The target was thioredoxin from Pecentumvirus.

Target sequence: MHSVEVVNKEQLADIVSQDKVVLKFYKDNCSPCKIVGMSIEEASSNIKEDITIANVKLETLGEEAFFDFGIKGTPTLLLVEKGIEKKRHSGFISPDDFQEFVK

Starting antibody Fv, numbered sequentially along each chain (H: heavy, L: light; target residues unprefixed): VH: QVQLQQSGPRLVRPSQTLSLTCAISGDSISKFNLLWSWIRQSPSRGLEWLGRTYVGTKSFNDYAVSVKSRITVNPDTSRNQFTLQLNSVTPEDTALYYCARILLSKTEPNSQRLDYWGQGTLVTVSS VL: QSALTQPASVSGSPGQSITISCTGTSSNLGRYSYVNWYQQHPDKAPKVLLYEVSRRASGVSSRFSGSKSGNTASLTISGLQAEDQADYHCSSLDSNTEIVFGGGTKLTVL

Co-folded model of the target and the binder:
């Protein structure tokens, strides 16, 4: 797994088209967002797939981008395969639950 | 049964550091769905959240902007407890101080439930 | 000044119903789909009464109910009893995810 910080809508569109991507919608001053980040880092030692973790920040991409993906709170994880949303998870997640989420 | 037991001095002089300890029994300080917080209560400000600590593979703290420059919350995993330090106190810091557990929700991502509270410690800041 | 506004006091007679309001802004209470309520008897720590708008904590009577619409939340106590005499605090988050409280409401049972 590798992570990238999304800086604009064009980059996000390119990333979403990849074979397997996790979009992490987050913001500043969000304790559950920090916990999810740590859970993903811990889970990475047990996930050998090359999955892109795309970090999508509210303060950077804006509320319109969040609305376009139906994001109602942070953190929210989307599993996207070739531009198609397969799974969605809102709130904190444990490392074990994240491993299940990406299967 | 989860219990939070507070300890620390009840009288602190202005400009000194207020220091309180919260000991946790019946639970672990290190769980993915829990954070640990300090709250104070005074007649003029009511209940006021001060800060929280998360203990995992990495730890982090969040502090209320009103006290951010003076506060430190320190977890101690070996003793299953966490402390409050508030520097440079004034009489405005006189309050009843509580520690409390924050329980996160799996279904309501922003909910932070303070579901267990310590017994409270009245701290007076006075010359 | 409290981030959430509650009446300072309400009163009722045994058997009556009362409602305690909690009003915030679009930057706190109205930003989130939840509110939590804490009950505090004299000289005791607060304890969770309702969470996530209307869910009752363990052991809490069904006489306690909650609702929320936009920037306003309500706690309703039906069939008022003497032991309901306490302070009641609403709680939410602000836009920085700091926990915020209402100023508290003292309920008197007459």
């Amino acid at each position: 797994m590798h992570s990238v910080e999304v800086v604009n809508k064009e980059q996000l569109a390119d990333i979403v088209s990849q074979d397997k991507v996790v979009l992490k919608f987050y913001k500043d001053n969000c304790s559950p967002c920090k916990i999810v980040g740590m859970s993903i880092e811990e889970a990475s030692s047990n996930i050998k797939e090359d999955i892109t973790i795309a970090n999508v920040k509210l303060e950077t991409l804006g509320e319109e981008a969040f609305f376009d993906f139906g994001i109602k709170g942070t953190p929210t994880l989307l599993l996207v395969e070739k531009g198609i949303e397969k799974k969605r998870h809102s709130g904190f997640i444990s490392p074990d639950d994240f491993q299940e989420f990406v299967k | 049964q989860v219990q939070l037991q507070q300890s620390g001095p009840r009288l602190v002089r202005p400009s000194q550091t207020l220091s309180l300890t919260c000991a946790i029994s019946g639970d672990s300080i290190s769980k993915f769905n829990l954070l640990w917080s300090w709250i104070r209560q005074s007649p003029s400000r009511g209940l006021e959240w001060l800060g929280r600590t998360y203990v995992g593979t990495k730890s982090f703290n969040d502090y209320a902007v009103s006290v951010k420059s003076r506060i430190t919350v320190n977890p101690d995993t070996s003793r299953n407890q966490f402390t409050l330090q508030l520097n440079s106190v004034t009489p405005e810091d006189t309050a009843l101080y509580y520690c409390a557990r924050i329980l996160l929700s799996k279904t309501e991502p922003n909910s932070q439930r303070l579901d267990y509270w310590g017994q409270g410690t009245l701290v007076t800041v006075s010359s | 000044q409290s981030a959430l506004t509650q009446p300072a006091s309400v009163s009722g007679s045994p058997g009556q119903s009362i409602t305690i309001s909690c009003t915030g802004t679009s930057s706190n209470l109205g930003r989130y789909s939840y509110v939590n309520w804490y009950q505090q008897h004299p000289d005791k720590a607060p304890k969770v009464l309702l969470y996530e708008v209307s869910r009752r904590a363990s052991g809490v009577s069904s006489r306690f109910s909650g609702s929320k619409s936009g920037n306003t939340a309500s706690l309703t106590i039906s069939g008022l009893q003497a032991e309901d005499q306490a302070d009641y605090h609403c709680s939410s988050l602000d836009s920085n995810t700091e926990i915020v409280f209402g100023g508290g409401t003292k309920l008197t049972v007459l």

Every structure and effect on binding described here came from a computational prediction, and none was measured.

## Mutant 1: H:F60M + H:L104V

H:Phe60, in CDR-H2, lay against Ser31, Lys34, Ile35 and Met38 on a target helix, while H:Leu104, in CDR-H3, rested on the target's Phe92. Against the parent sequence, H:F60M + H:L104V likely lost on binding by a wide margin.

The mutant could not be placed reliably on the target. Both replacements were still hydrophobic, which suggests that shape mattered at one or both sites.

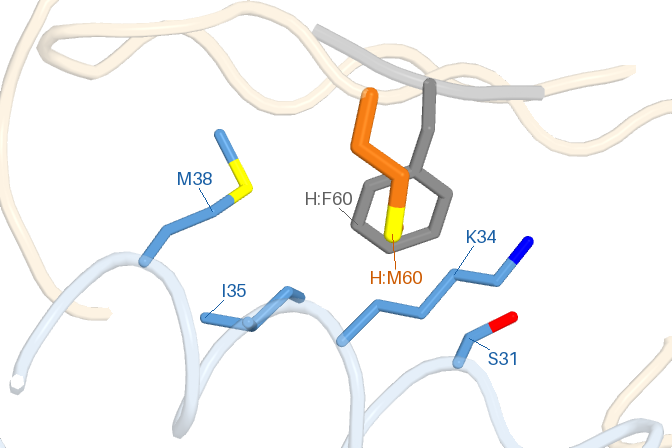
H:F60M beside target Ser31, Lys34, Ile35 and Met38, with the old side chain in gray, the new one in orange and target residues in blue. Only one of the repeated predictions is pictured each time, with dashes for its possible hydrogen bonds; the text goes by what most predictions agree on, which may be fewer bonds.

## Mutant 2: H:N33M + H:S105K

H:Asn33, in CDR-H1, packed against Phe92, which H:Ser105 in CDR-H3 only grazed. H:N33M + H:S105K was likely a major setback.

No dependable binding arrangement emerged. Longer side chains may have crowded the space around Phe92, though neither substitution was tested alone.

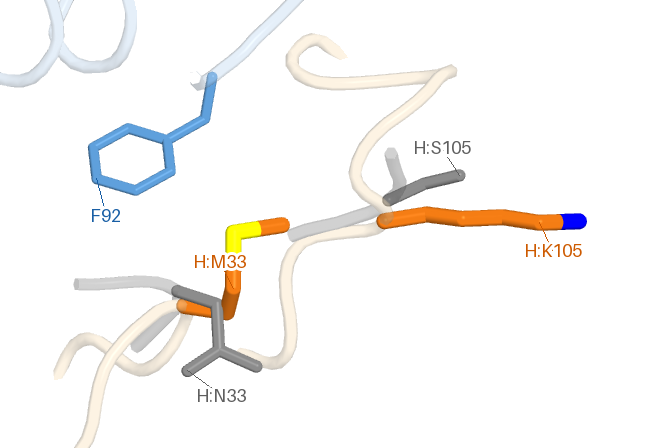
H:N33M + H:S105K around target Phe92.

## Mutant 3: H:F60P

Here proline replaced the H:Phe60 ring that covered the target helix from Ser31 to Met38. H:F60P was predicted to be highly unfavorable for binding.

The antibody's position on the target became uncertain. Proline lacks the reach of phenylalanine and restricts the backbone, so it could have both removed packing and distorted CDR-H2.

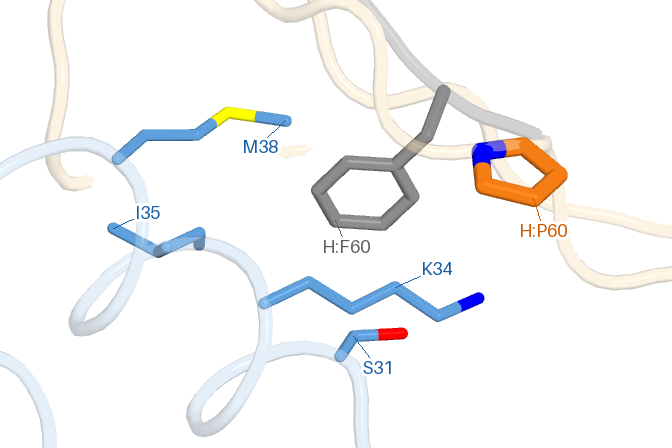
H:F60P overlaid on the earlier design's pose, with target Ser31, Lys34, Ile35 and Met38.

## Mutant 4: H:Y54R

H:Tyr54, also in CDR-H2, leaned on Ile35 and Met38. The H:Y54R mutant was predicted to be a far worse binder than the parent sequence.

Its complex was too uncertain for contacts to be read. A flexible, charged arginine was probably a poor replacement for an aromatic ring over this nonpolar patch.

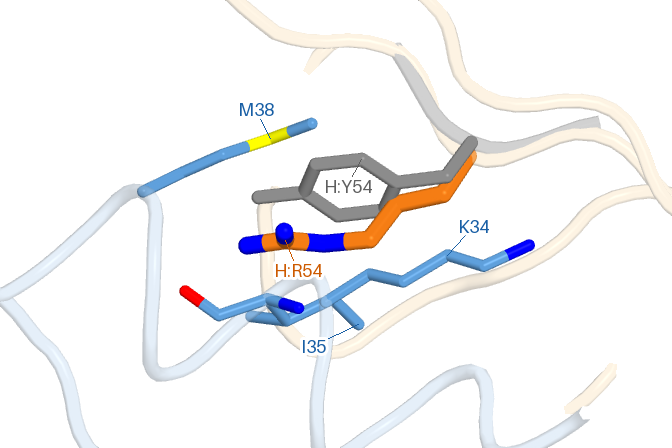
H:Y54R overlaid on the earlier design's pose, with target Lys34, Ile35 and Met38.

## Mutant 5: H:L104H + L:R31G

H:Leu104 sat against Phe92, and L:Arg31, in CDR-L1, just brushed the target's Leu58. Compared with the parent sequence, H:L104H + L:R31G likely lost heavily on binding.

There was no trustworthy model of the bound state. Polar histidine may have suited Phe92 less well than leucine did, but glycine could also have loosened CDR-L1.

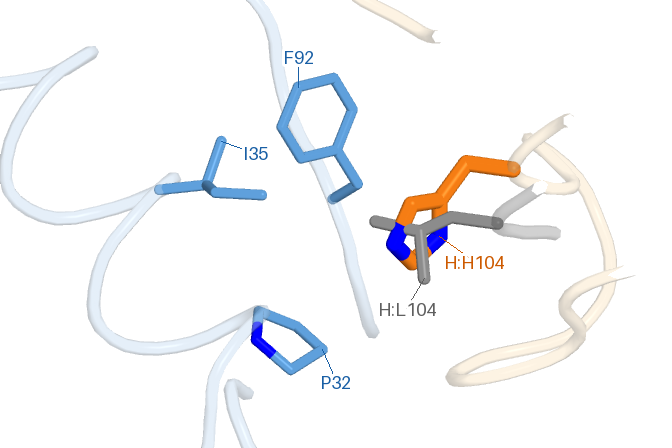
H:L104H among target Pro32, Ile35 and Phe92.

## Mutant 6: H:S111G

H:Ser111 lay in CDR-H3 without any consistent contact with the target. H:S111G was likely a large improvement, and this mutant became the parent sequence.

Glycine made no consistent contact either, but the interface changed around it. H:Leu35 and H:Leu104 gained packing against the target's Ile35, and H:Pro109 against Thr74, while L:Thr97 lost its packing against Asn29. Glycine allows backbone angles that are difficult for other residues, so it plausibly let CDR-H3 settle more closely onto the target.

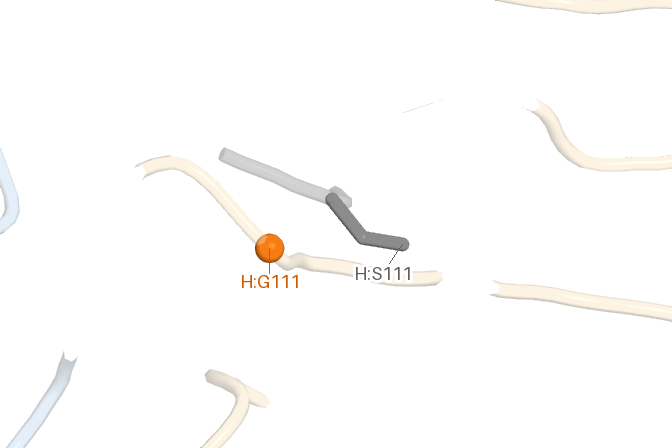
H:S111G, with no target residue near enough to draw.

## Mutant 7: H:K58D + H:N110V

H:Lys58, in CDR-H2, touched Met38 and formed a salt bridge with Glu41. H:Asn110, in CDR-H3, shared a backbone hydrogen bond with Thr74. H:K58D + H:N110V was computed to be unfavorable for binding.

Valine kept the backbone bond, and aspartate still touched Met38, but its negative charge now sat close to that of Glu41. Turning an attraction into a repulsion is the simplest explanation, although valine may have contributed.

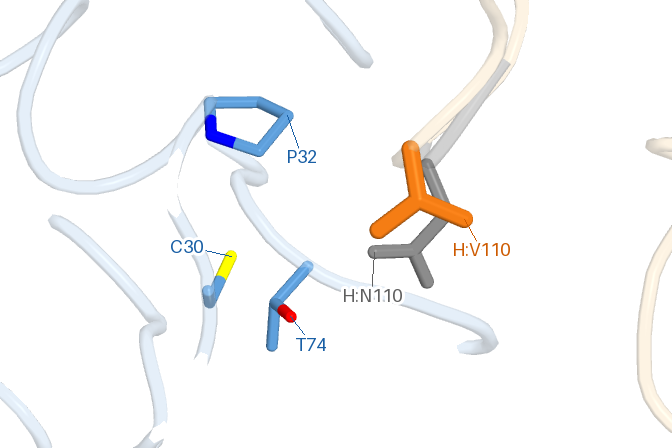
H:N110V beside target Cys30, Pro32 and Thr74.

## Mutant 8: H:S105T + H:N110L

In the parent sequence, H:Ser105 and H:Asn110 were hydrogen-bonded, backbone to backbone, with Phe92 and Thr74 respectively. The H:S105T + H:N110L mutant was modelled as a much worse binder.

Both bonds disappeared: threonine only skimmed Phe92, and leucine leaned on Pro32. The new side chains probably pulled the loop's backbone out of alignment with the target, at a cost that the added hydrophobic contact did not repay.

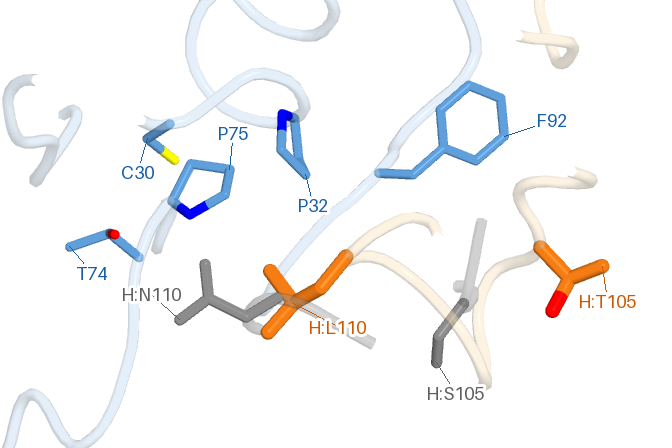
H:S105T + H:N110L with target Cys30, Pro32, Thr74, Pro75 and Phe92.

## Mutant 9: H:Y54N + L:R31K

H:Tyr54 covered Ile35 and Met38, whereas L:Arg31 had no lasting contact. Against the parent sequence, H:Y54N + L:R31K likely lost a great deal of binding.

Asparagine reached Ile35 but not Met38, and the new lysine found no regular partner. H:Lys58 also came away from Met38, while H:Leu104 picked up Pro32. As with H:Y54R, the likely problem was the loss of a ring that covered the helix's nonpolar face.

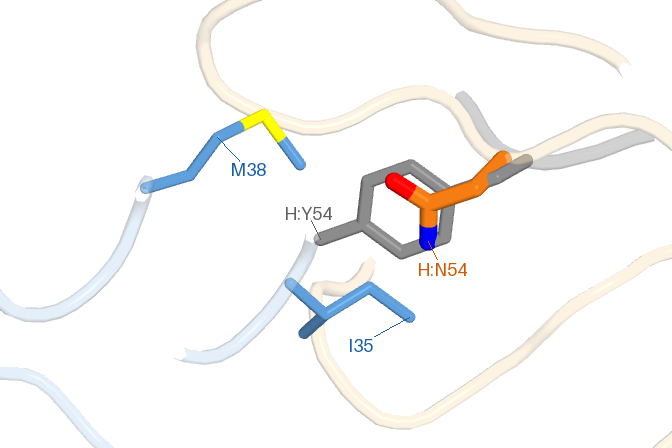
H:Y54N next to target Ile35 and Met38.

## Mutant 10: L:N96R

L:Asn96, in CDR-L3, had no stable partner on the target. L:N96R was likely a wash, and it was not carried forward.

Arginine made only glancing contact with Asn29. The position seemed peripheral enough to accept a long, charged side chain without benefiting from it.

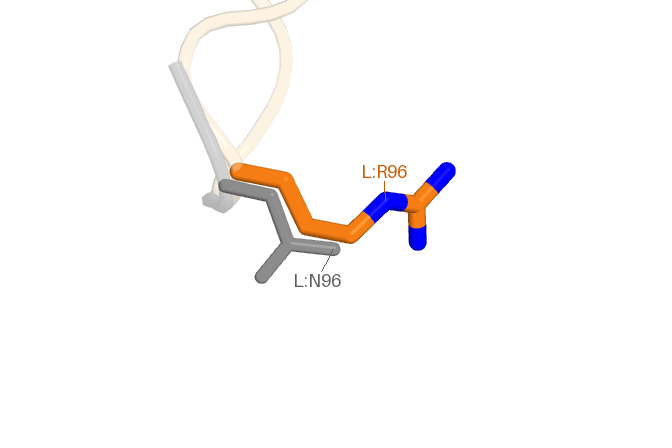
L:N96R, with no target residue close enough to show.

## Mutant 11: L:V53D + L:T97N

L:Val53, in CDR-L2, made no persistent contact, while L:Thr97, in CDR-L3, hydrogen-bonded to the backbone of Asn29. L:V53D + L:T97N was predicted to be favorable for binding, and both substitutions joined the parent sequence.

L:Asn97 rested against Asn29 and hydrogen-bonded to Ser31, while L:Asp53 remained unengaged. Elsewhere, L:Tyr32 met Lys72 and the L:Ser95 backbone bonded to Lys27, though H:Leu104 left Ile35. An amide plausibly suited this polar spot at the start of the helix, but an indirect effect of the aspartate could not be excluded.

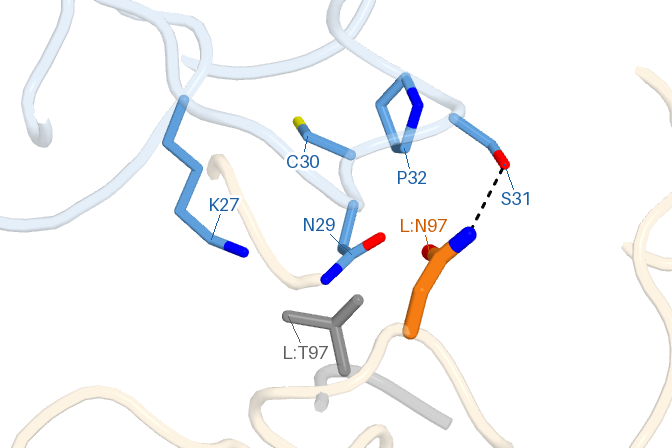
L:T97N with target Lys27, Asn29, Cys30, Ser31 and Pro32.

## Mutant 12: H:L114F

H:Leu114, toward the end of CDR-H3, did not regularly touch the target. The H:L114F mutant was expected to bind about as well as the parent sequence, which stayed unchanged.

Phenylalanine also stayed out of the interface, although H:Leu104 regained Ile35. Exchanging hydrophobic residues here apparently mattered little.

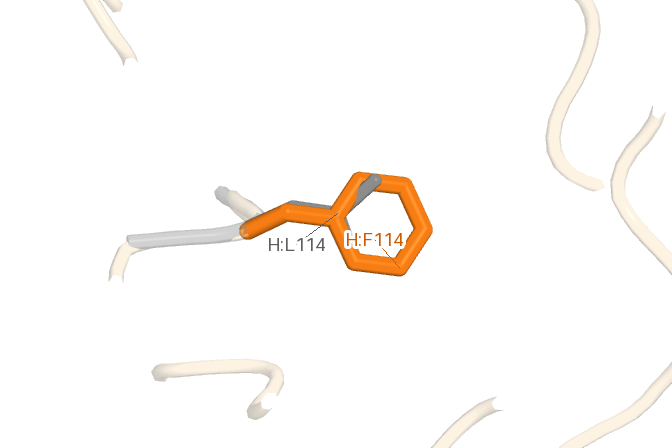
H:L114F, with no target residue within drawing range.

## Mutant 13: H:K58M

In this parent sequence, H:Lys58 lay along Met38. H:K58M likely lost to it on binding.

Methionine preserved that packing. H:Phe32 gained contact with Glu42, and L:Ser95 lost its bond to Lys27. Like aspartate earlier, methionine removed a positive charge near Glu41, which may explain the loss, although the salt bridge itself was not evident in this parent's model.

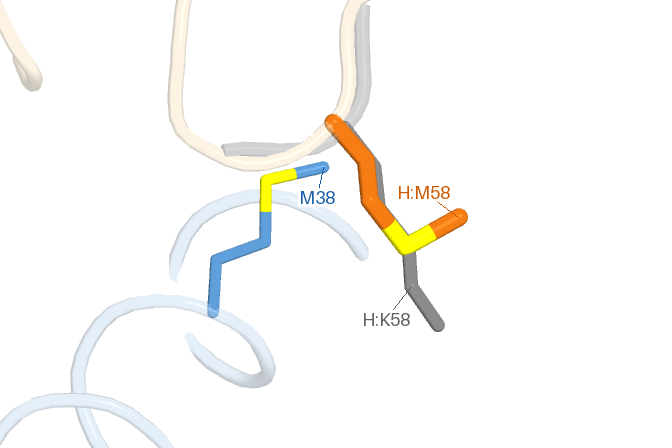
H:K58M against target Met38.

## Mutant 14: H:F32G + H:K106S

H:Phe32, in CDR-H1, pressed on Phe92 and Pro95. H:Lys106, in CDR-H3, also touched Phe92, and its backbone hydrogen-bonded to His89. H:F32G + H:K106S was likely an improvement, and the mutant became the parent sequence.

Glycine only brushed Ile35 and Phe92, and serine kept the His89 bond while giving up Phe92. Next door, H:Thr107 gained a backbone-to-backbone hydrogen bond with Ser90. Removing bulk may have let CDR-H3 pair more closely with this target strand, though neither substitution can be credited alone.

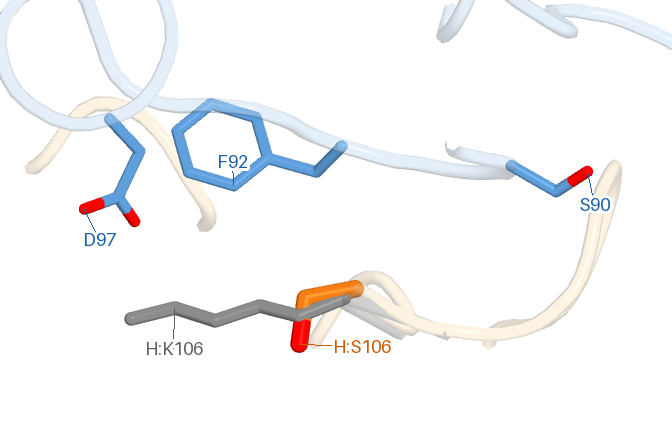
H:K106S near target Ser90, Phe92 and Asp97.

## Mutant 15: H:F60Q

H:Phe60 still spanned Ser31, Lys34, Ile35 and Met38. H:F60Q was predicted to be unfavorable for binding.

Glutamine retained the polar Ser31 and Lys34 but lost the hydrophobic Ile35 and Met38. H:Arg52 gained a hydrogen bond to Ser31, while H:Thr107 lost its bond with Ser90. Together with the methionine and proline mutants, this suggested that the helix favored a broad, flat, nonpolar side chain here.

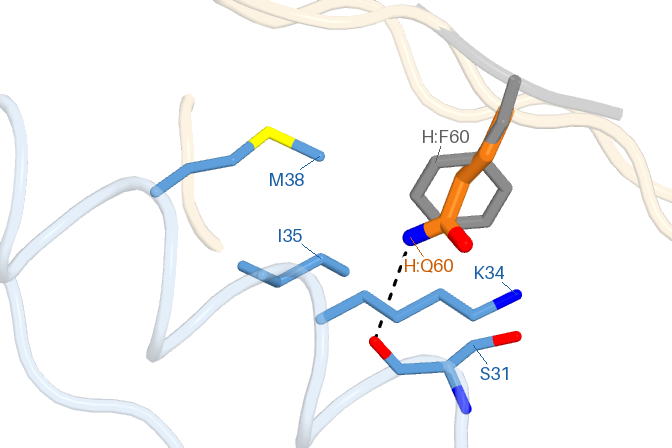
H:F60Q facing target Ser31, Lys34, Ile35 and Met38.

## Mutant 16: H:N33S + H:S106T

H:Asn33 touched Phe92, and the H:Ser106 backbone bonded to His89. The H:N33S + H:S106T mutant was predicted to be about as good a binder as the parent sequence, and it was not kept.

Both contacts survived, and threonine added packing against Phe92. Small polar residues seemed largely interchangeable at these positions.

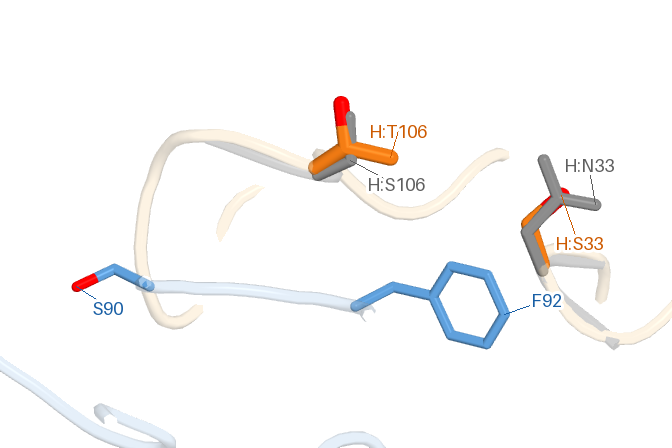
H:N33S + H:S106T beside target Ser90 and Phe92.

## The best design

Mutant 14 ranked highest overall, with predicted binding far better than that of the start. It carried H:F32G + H:K106S + H:S111G + L:V53D + L:T97N.

Final sequence: VH: QVQLQQSGPRLVRPSQTLSLTCAISGDSISKGNLLWSWIRQSPSRGLEWLGRTYVGTKSFNDYAVSVKSRITVNPDTSRNQFTLQLNSVTPEDTALYYCARILLSSTEPNGQRLDYWGQGTLVTVSS VL: QSALTQPASVSGSPGQSITISCTGTSSNLGRYSYVNWYQQHPDKAPKVLLYEDSRRASGVSSRFSGSKSGNTASLTISGLQAEDQADYHCSSLDSNNEIVFGGGTKLTVL

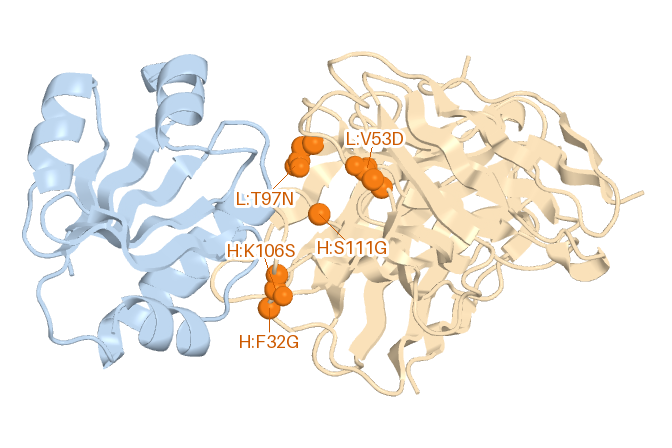
The whole final complex, with the target in pale blue, the binder in pale orange and the side chains that differ from the start as orange spheres.

## What this target wants

On the target helix, the predictions favored aromatic rings at H:Tyr54 and H:Phe60 to cover Ile35 and Met38, supported by hydrophobic H:Leu35. Polar partners bordered that patch: positively charged H:Lys58 for Glu41, H:Thr57 for Glu42, and H:Asp62 and L:Asn97 for Ser31.

In CDR-H3, they favored a backbone able to hydrogen-bond with Thr74, His89, Ser90 and Phe92, through H:Asn110 and the stretch from H:Ser105 to H:Thr107. Nonpolar H:Leu104 and H:Pro109 supplied packing alongside. Glycine in place of H:Ser111 gave the largest predicted gain without a steady contact of its own, and shrinking H:Phe32 and H:Lys106 together also helped.

The predictions argued against replacing either CDR-H2 ring or removing the positive charge near Glu41. Less directly, since the evidence came from paired substitutions, they also argued against changing H:Leu104, enlarging H:Asn33 and H:Ser105 beside Phe92, or trading backbone hydrogen bonds for extra hydrophobic contact.